The target is a nuclear transport factor 2 family protein from an unclassified Mycobacterium. Its site is a mostly helical surface bordered by loops and short stretches of strand, and the binder is an antibody Fv.

Target sequence: MSTLQNKKVALGFFEAILSGDNESAASMLTDDCEFFFAGDLPLSGRHPAAGGLAIWGSITAAIEGEATFNFGFVTAEEDRVAIEAESFGSSGDVKFNNQYHFLVRVRDGKICQLKEYFDTLHVWEIVNPMFEGMPRAARASNLDEISGSIRR

Starting design: VH: QVQLQQSGAEVKKPGESLKISCEASGYTFTSLWIGWVRQMPGKGLEWMGIINIYKGKKRYSPPFQGQVTITADRSITTAYLEWSSLKASDTAMYYCARAKGAWFGGILRPWGQGTLVTVSS VL: DIQMTQSPDSLAVSLGERATINCESSQTLYYDDVGIYYLAWYQQKPGQPPKLLISWGKVRRSGVPDRFSGSGSGTSFTLTISSLQAEDVAVYYCQQFISTTPTFGQGTRLEIK

Computed backbone of the complex, before any changes:
Amino acid sequence: MSTLQNKKVALGFFEAILSGDNESAASMLTDDCEFFFAGDLPLSGRHPAAGGLAIWGSITAAIEGEATFNFGFVTAEEDRVAIEAESFGSSGDVKFNNQYHFLVRVRDGKICQLKEYFDTLHVWEIVNPMFEGMPRAARASNLDEISGSIRR
Amino acid sequence: QVQLQQSGAEVKKPGESLKISCEASGYTFTSLWIGWVRQMPGKGLEWMGIINIYKGKKRYSPPFQGQVTITADRSITTAYLEWSSLKASDTAMYYCARAKGAWFGGILRPWGQGTLVTVSS
Amino acid sequence: DIQMTQSPDSLAVSLGERATINCESSQTLYYDDVGIYYLAWYQQKPGQPPKLLISWGKVRRSGVPDRFSGSGSGTSFTLTISSLQAEDVAVYYCQQFISTTPTFGQGTRLEIK
Repeated sequence: MSTLQNKKVALGFFEAILSGDNESAASMLTDDCEFFFAGDLPLSGRHPAAGGLAIWGSITAAIEGEATFNFGFVTAEEDRVAIEAESFGSSGDVKFNNQYHFLVRVRDGKICQLKEYFDTLHVWEIVNPMFEGMPRAARASNLDEISGSIRR
Repeated sequence: QVQLQQSGAEVKKPGESLKISCEASGYTFTSLWIGWVRQMPGKGLEWMGIINIYKGKKRYSPPFQGQVTITADRSITTAYLEWSSLKASDTAMYYCARAKGAWFGGILRPWGQGTLVTVSS
Repeated sequence: DIQMTQSPDSLAVSLGERATINCESSQTLYYDDVGIYYLAWYQQKPGQPPKLLISWGKVRRSGVPDRFSGSGSGTSFTLTISSLQAEDVAVYYCQQFISTTPTFGQGTRLEIK
């Protein structure tokens, strides 16, 4: 697949997510797709794609107001697409501005891995009541742990 | 802030058709799921179904499948609940609410003010 | 369908006293991949639409007084009002949102004794 086609796949997935079309978004994932959330929050670490989508849904529901989501630079090389993004919004009286970097891997026209690097402090300010009393995730020791069996 | 404005109360006879509305306003939306909830007089809340305003995807609770039609007009961010032939048993308060947090559901906030539908001969 | 059963059907409590409402689901509301409970509580005052009070079994929503709290695990959940106020007279509903067809409990009517 060309890097241009990989960019379209990755951006098309986020467009489906942002429009609330979760069935279309799920159809863009390989059966073995995994999500990775950086840091050591209770939600952090590797998840089956269904778990990752559920985490995003729960965070969305925790936000009482609305957020706008903007893409920045999009860079692709080989099977990888790197996407810079930001969100602005409010939840009740709390205003937030999150910064994101996604590293998406594409195999045969579908996403096989999504890694989300984000402002864990701001996310925690929104989601901590949901996870209060739950243990923090163990930090990954190295990139091989983060990537798992997808490639290395 | 999201606000949901429902159409006014209706008094109908059995066999008549009806279409009630729920208009969302307050923000430019990227995703909007609107659910419908029935409350019969003196009874509890019943989840009827849900629609994505922009994609038109919808799901009904099994008891309501084939009994009502849920539609949307994305150009005015409005969801509709429609009966082709009303029955006296359709007499109820009908609420719309925004759903977040799940595939075809989630927590419901905010709620519309409700539309009272009375069907009597 | 996941059945949601509340108890009691009605409850009378003196002002300033503790009110306790129970909700039982026919299946677990814990989603293993996320690690949280998909249960919500709603308050409906006479003549008003329902209002979301608590999500994920225990998280009080913005603007809800501290006297409201939620607890529970597995299939059994409790809404507690620590010191009943006159404005708390309402019907309370639990709701599961783990499945694609969310369901409500039948409601618990709370009154002043």

All structures and binding changes here are computed predictions rather than laboratory observations. Numbering runs sequentially along each chain, not by an antibody scheme. Binder residues are marked heavy or light, and unmarked residues belong to the target.

## Trial 1

Problem: Heavy N52 hydrogen-bonds to the S19 backbone, heavy G101 grazes G57, S58 and A61, and light V59 rests on P129 and M130. What do the swaps heavy N52->F, heavy G101->S and light V59->S do?

Solution: The variant ranks about the same, so the starting design stays. In a shifted pose, heavy S101 hydrogen-bonds to G20 and N22, heavy F52 trades its bond for packing, and light S59 only brushes M130. Gains and losses may cancel.

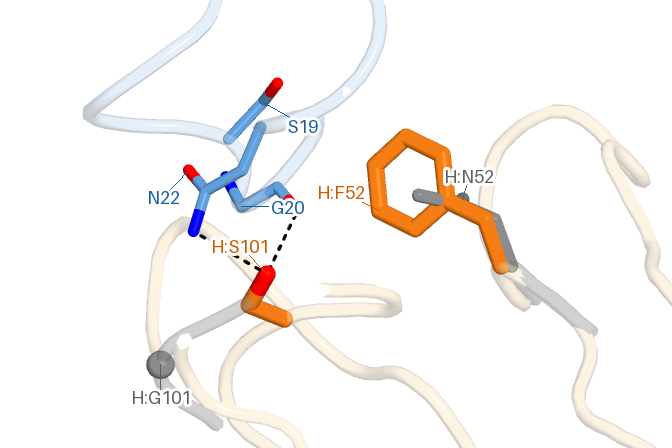
Heavy G101->S and heavy N52->F near S19, G20 and N22, with old side chains gray (overlaid on the new pose), new ones orange and target residues blue. These views use one predicted model apiece and draw its polar contacts as dashes; the text goes by what most predictions agree on, which may be fewer bonds.

## Trial 2

Problem: Heavy W33 lies against G20 and bonds to its backbone, while heavy K55 contacts S19 and D21. How do heavy W33->S and heavy K55->Y fare?

Solution: They are predicted to destabilize the complex greatly and are dropped. No reliable pose emerges, but serine probably cannot fill the tryptophan's space, and tyrosine removes a positive charge beside acidic D21.

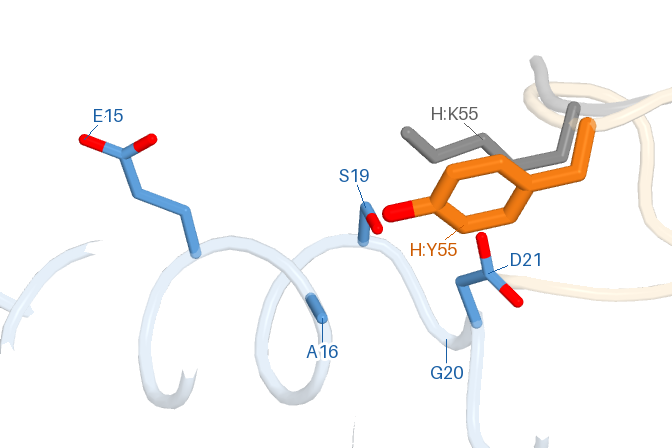
Heavy K55->Y, overlaid on the earlier pose, near E15, S19 and D21.

## Trial 3

Problem: Heavy N52 bonds to the S19 backbone, heavy F104 leans on E23, and light D33 meets G51. What follows from heavy N52->H, heavy F104->Y and light D33->L?

Solution: The calculation favors this set, which becomes the best design so far. Heavy H52 skims S19, heavy Y104 has no lasting contact, and light L33 grazes H47 and M134. Heavy K55 gains a hydrogen bond to S19, but the contacts otherwise leave the improvement unexplained.

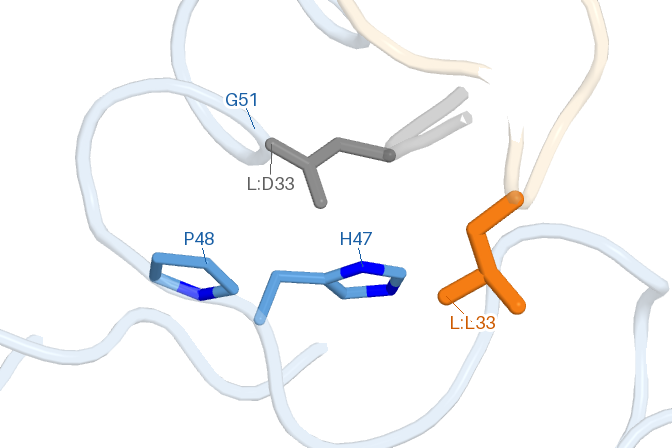
Light D33->L near H47, P48 and G51.

## Trial 4

Problem: Heavy K57 forms salt bridges with D21 and E23 and bonds to S24, heavy Y104 lacks a steady partner, and light V34 sits against I55 and F131. What about heavy K57->N, heavy Y104->Q and light V34->Y?

Solution: The variant ranks far worse and is discarded. Heavy N57 only hydrogen-bonds to D21, heavy Q104 brushes N22, and light Y34 reaches H47, G51 and I55. Tyrosine may suit the valine's hydrophobic niche poorly, or the lost heavy Y104 may matter indirectly.

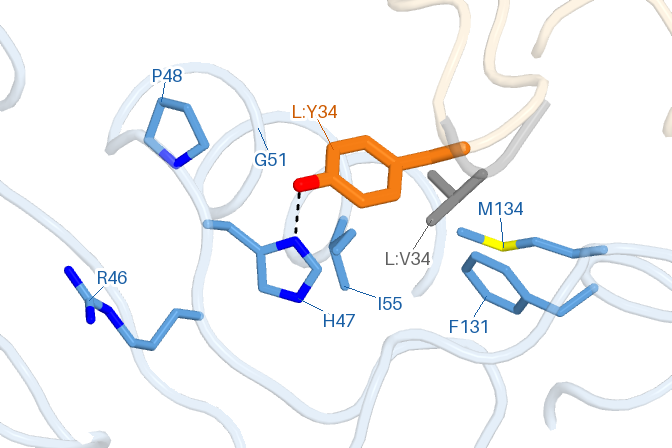
Light V34->Y among H47, G51, I55 and F131.

## Trial 5

Problem: Light Y30 contacts A50 and G51, light Y31 contacts H47, G51 and I55, and light Y38 covers A54. What happens with light Y30->I, light Y31->G and light Y38->K?

Solution: These swaps are predicted to diminish binding and are not kept. Light I30 and light G31 lose hold of the target, though light K38 hydrogen-bonds to S58. One new bond probably cannot repay the packing and bonding of three tyrosines.

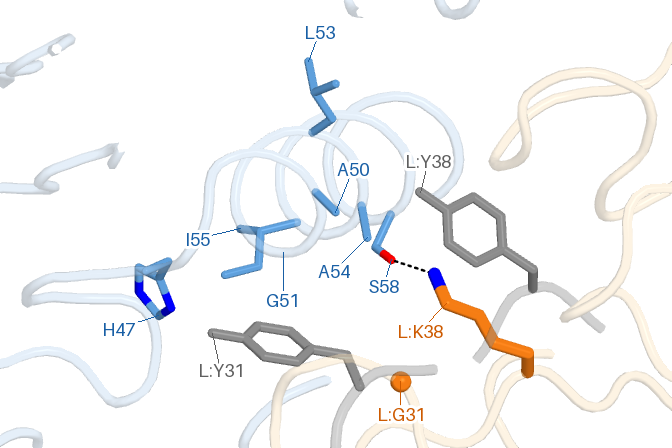
Light Y31->G and light Y38->K near H47, G51, A54 and S58.

## Trial 6

Problem: Heavy A102 grazes G20 and N22, and heavy W103 rests on N22. What comes of heavy A102->T and heavy W103->T?

Solution: Predicted binding is essentially unchanged, and neither swap is kept. Heavy T102 has no steady contact, and heavy T103 only skims G20, N22 and E23, suggesting that the large ring contributes little.

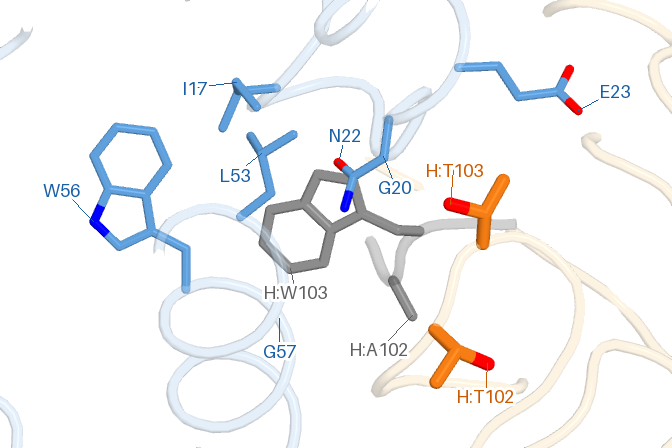
Heavy A102->T and heavy W103->T near G20, N22 and E23.

## Trial 7

Problem: Heavy W103 touches N22, while light R61 bonds to the A61 backbone and pairs with E64. How do heavy W103->Y and light R61->Q compare?

Solution: They rank level with the best design so far, which stays. Heavy Y103 lies against E23, and light Q61 gives up the salt bridge. That bridge may be worth little, or a new bond from the heavy A102 backbone to N22 may compensate.

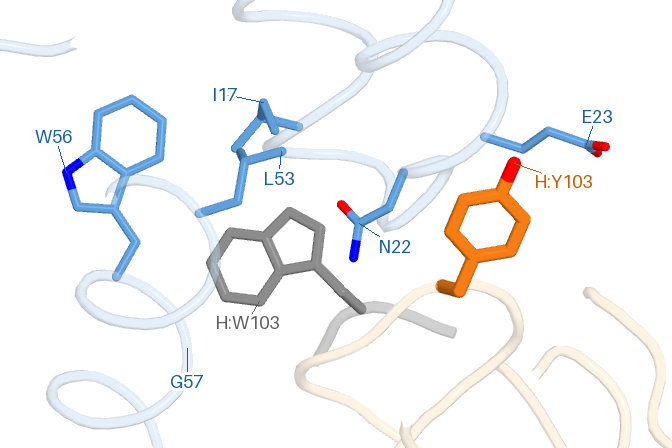
Heavy W103->Y near N22 and E23.

## Trial 8

Problem: Heavy S31 hydrogen-bonds to the S19 backbone, and light Y31 bonds to H47 while covering G51 and I55. What do heavy S31->W and light Y31->W bring?

Solution: The pair is strongly disfavored by the calculation and dropped. Heavy W31 spreads over L18, S19 and G20 without the hydrogen bond, and light W31 finds no stable contact. Tryptophan seems too bulky to replace one or both hydroxyl-bearing residues.

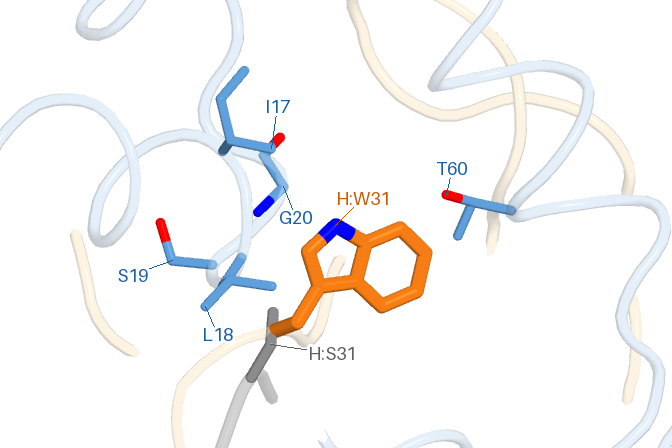
Heavy S31->W beside L18, S19 and G20.

## Trial 9

Problem: Light Y30 contacts A50 and bonds to the G51 backbone, whereas heavy Y104 and light T101 lack steady contacts. What is the effect of heavy Y104->F, light Y30->S and light T101->S?

Solution: The set is predicted to diminish binding sharply and is rejected. Heavy F104 returns to E23, and neither serine engages the target. Losing the light Y30 ring is a plausible cause, though undoing the earlier heavy-chain swap may also count.

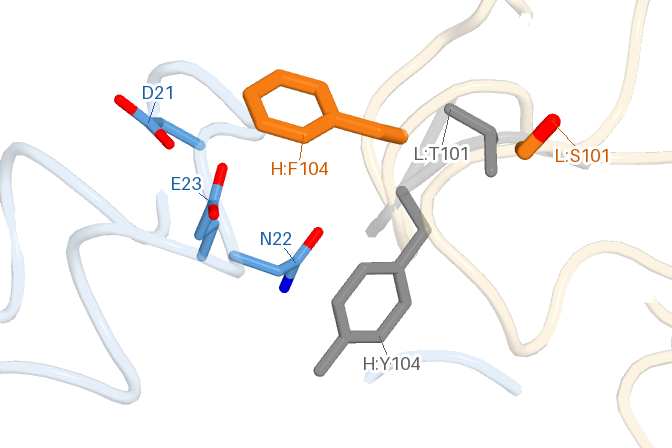
Heavy Y104->F and light T101->S, with D21, N22 and E23.

## Trial 10

Problem: Heavy W103 meets N22, light I36 nestles among A54, I55, S58 and F131, and light R61 holds A61 and E64. Where do heavy W103->L, light I36->L and light R61->A lead?

Solution: The ranking hardly moves, so nothing carries forward. Heavy L103 contacts N22 and E23, and light L36 contacts M130 and F131. Heavy R109 picks up contacts with A61 and E64, perhaps covering for the missing arginine.

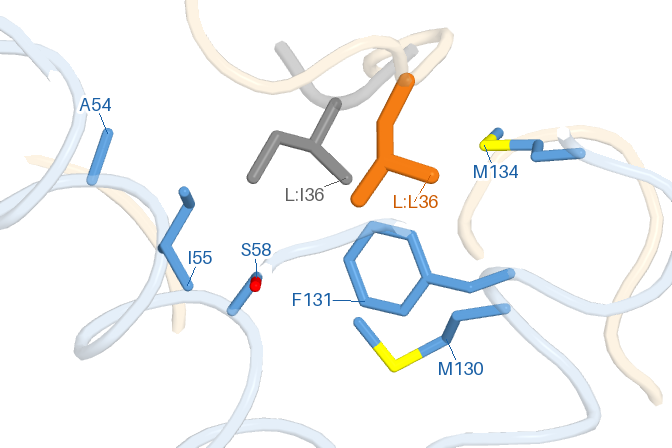
Light I36->L among A54, I55, M130 and F131.

## Trial 11

Problem: Heavy K57 pairs with D21 and E23, heavy R109 pairs with E64, and light S55 in the framework grazes A61. What results from heavy K57->H, heavy R109->K and light S55->V?

Solution: The calculation shows no real preference, and the best design so far stands. Heavy K109 keeps its salt bridge, light V55 has no steady contact, and heavy H57 only hydrogen-bonds to D21. The heavy K57 salt bridges therefore appear replaceable.

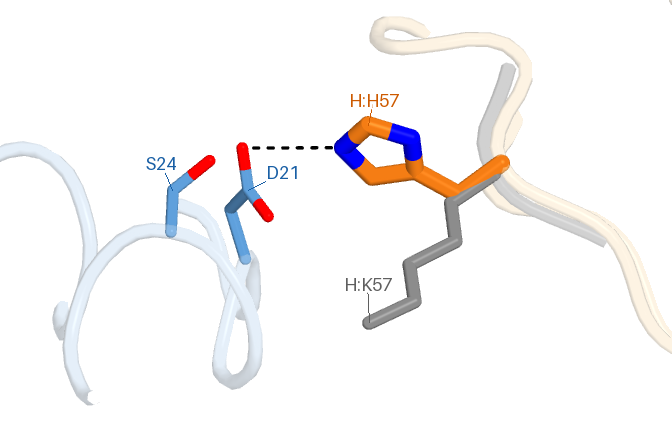
Heavy K57->H near D21 and S24, with the old binder overlaid on the new pose.

## Trial 12

Problem: Heavy R98 forms a salt bridge with E66, heavy Y104 has no regular partner, and light L33 brushes H47 and M134. How does the complex respond to heavy R98->A, heavy Y104->R and light L33->F?

Solution: A large destabilization is predicted, and the swaps are dropped. Neither new heavy residue holds the target, and light F33 makes only glancing contacts. E66 loses both its salt bridge and its packing with heavy Y27, a likely cost, although replacing heavy Y104 may contribute.

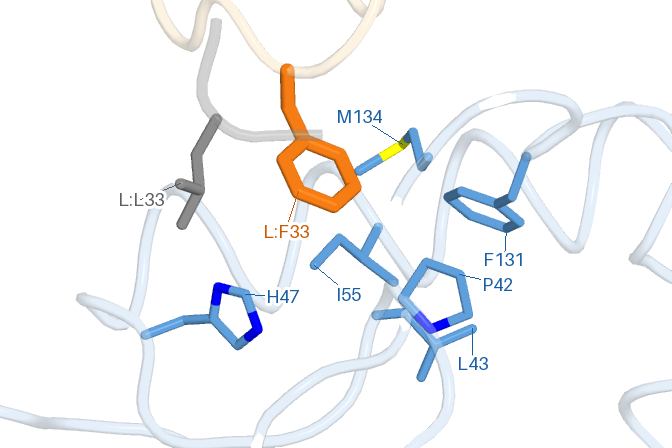
Light L33->F near P42, H47, I55 and M134.

## Trial 13

Problem: Light Y38 rests on A54, and light V59 on M130. What do light Y38->H and light V59->I change?

Solution: The variant ranks worse and is set aside. Light I59 still meets M130, but light H38 scarcely reaches A54, and heavy K100 loses its bond to the I63 backbone. The smaller ring may leave the helix poorly covered.

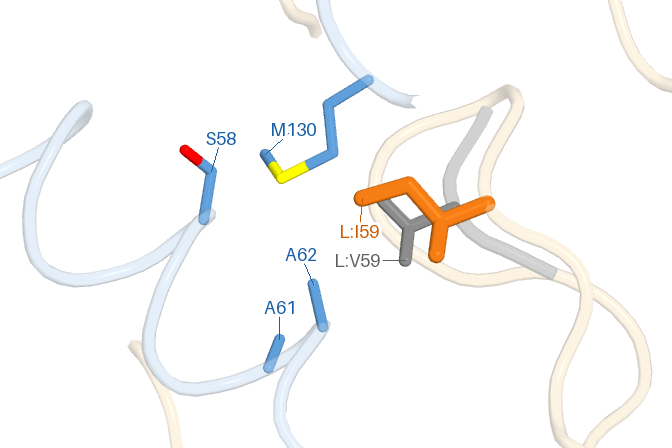
Light V59->I near A61, A62 and M130.

## Trial 14

Problem: Heavy Y54 has no lasting contact, and heavy A102 skims G20 and N22. What happens after heavy Y54->F and heavy A102->E?

Solution: The pair is predicted to boost binding and joins the best design so far. Heavy F54 still lacks a steady contact, and heavy E102 sits near the like charges of D21 and E23, so local contacts do not explain the gain. The benefit may be indirect, as heavy V2 and heavy T28 replace heavy Y27 against E66.

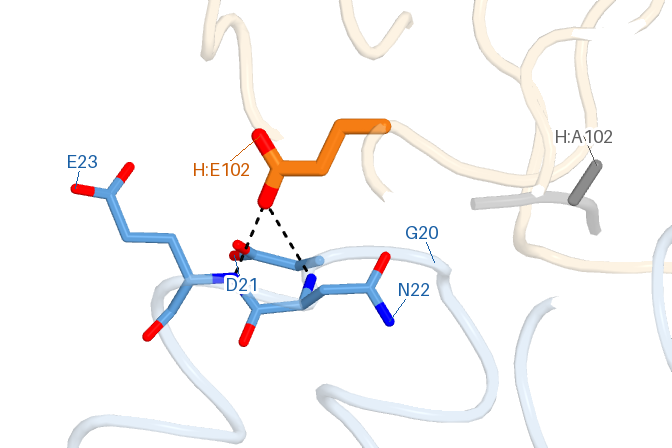
Heavy A102->E near G20, D21, N22 and E23, with the old binder overlaid on the new pose.

## Trial 15

Problem: Heavy G101 grazes G20, heavy G105 brushes G57 and A61, and light V34 fits against A54, I55 and F131. How do heavy G101->Y, heavy G105->P and light V34->P fare?

Solution: They rank far worse and are discarded. The pose shifts, with heavy Y101 on A61 and heavy P105 skimming G20 and N22. Light P34 loses its packing, and heavy V2 and heavy T28 leave E66. Added bulk and rigid prolines probably reshape the loops.

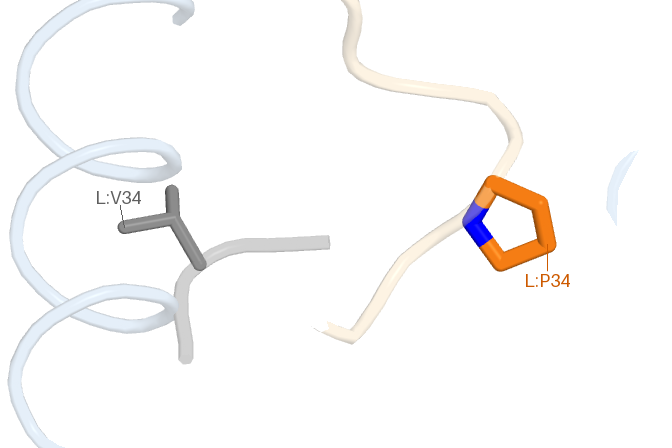
Light V34->P, with the old binder overlaid on the new pose and no target residue near enough to draw.

## What the target wants

The best design overall comes from trial 14 and ranks far better than the start. It carries heavy N52->H, heavy Y54->F, heavy A102->E, heavy F104->Y and light D33->L.

Final design: VH: QVQLQQSGAEVKKPGESLKISCEASGYTFTSLWIGWVRQMPGKGLEWMGIIHIFKGKKRYSPPFQGQVTITADRSITTAYLEWSSLKASDTAMYYCARAKGEWYGGILRPWGQGTLVTVSS VL: DIQMTQSPDSLAVSLGERATINCESSQTLYYDLVGIYYLAWYQQKPGQPPKLLISWGKVRRSGVPDRFSGSGSGTSFTLTISSLQAEDVAVYYCQQFISTTPTFGQGTRLEIK

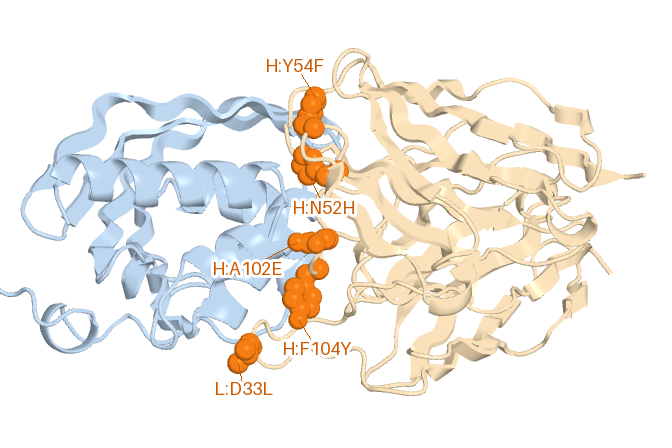
The final complex, with the target pale blue, the binder pale orange and side chains that differ from the start as orange spheres.

No swap is tested alone, so each position's role is an inference. Around S19 and G20, the predictions favor a small hydrogen-bonding residue at heavy S31 and a large ring at heavy W33. They also favor positive side chains toward the acidic residues, with heavy K55 at E15 and D21 and heavy R98 at E66, while heavy K100 bonds to the I63 and G65 backbones.

Across A54, I55, S58, M130 and F131, the predictions favor compact hydrophobic residues at light V34 and light I36, alongside the aromatic light Y31, light Y38 and the untested light W56. Heavy Y104, which ends up against A54, and light Y30 also seem worth keeping, since every variant that replaces either ranks worse.

Heavy W103 and light R61 tolerate change, and heavy K57 accepts histidine. The predictions disfavor sets of swaps that strip the light-chain tyrosines, put bulky rings at heavy S31 or light V34, remove the salt bridge to E66, or add prolines to the contact loops.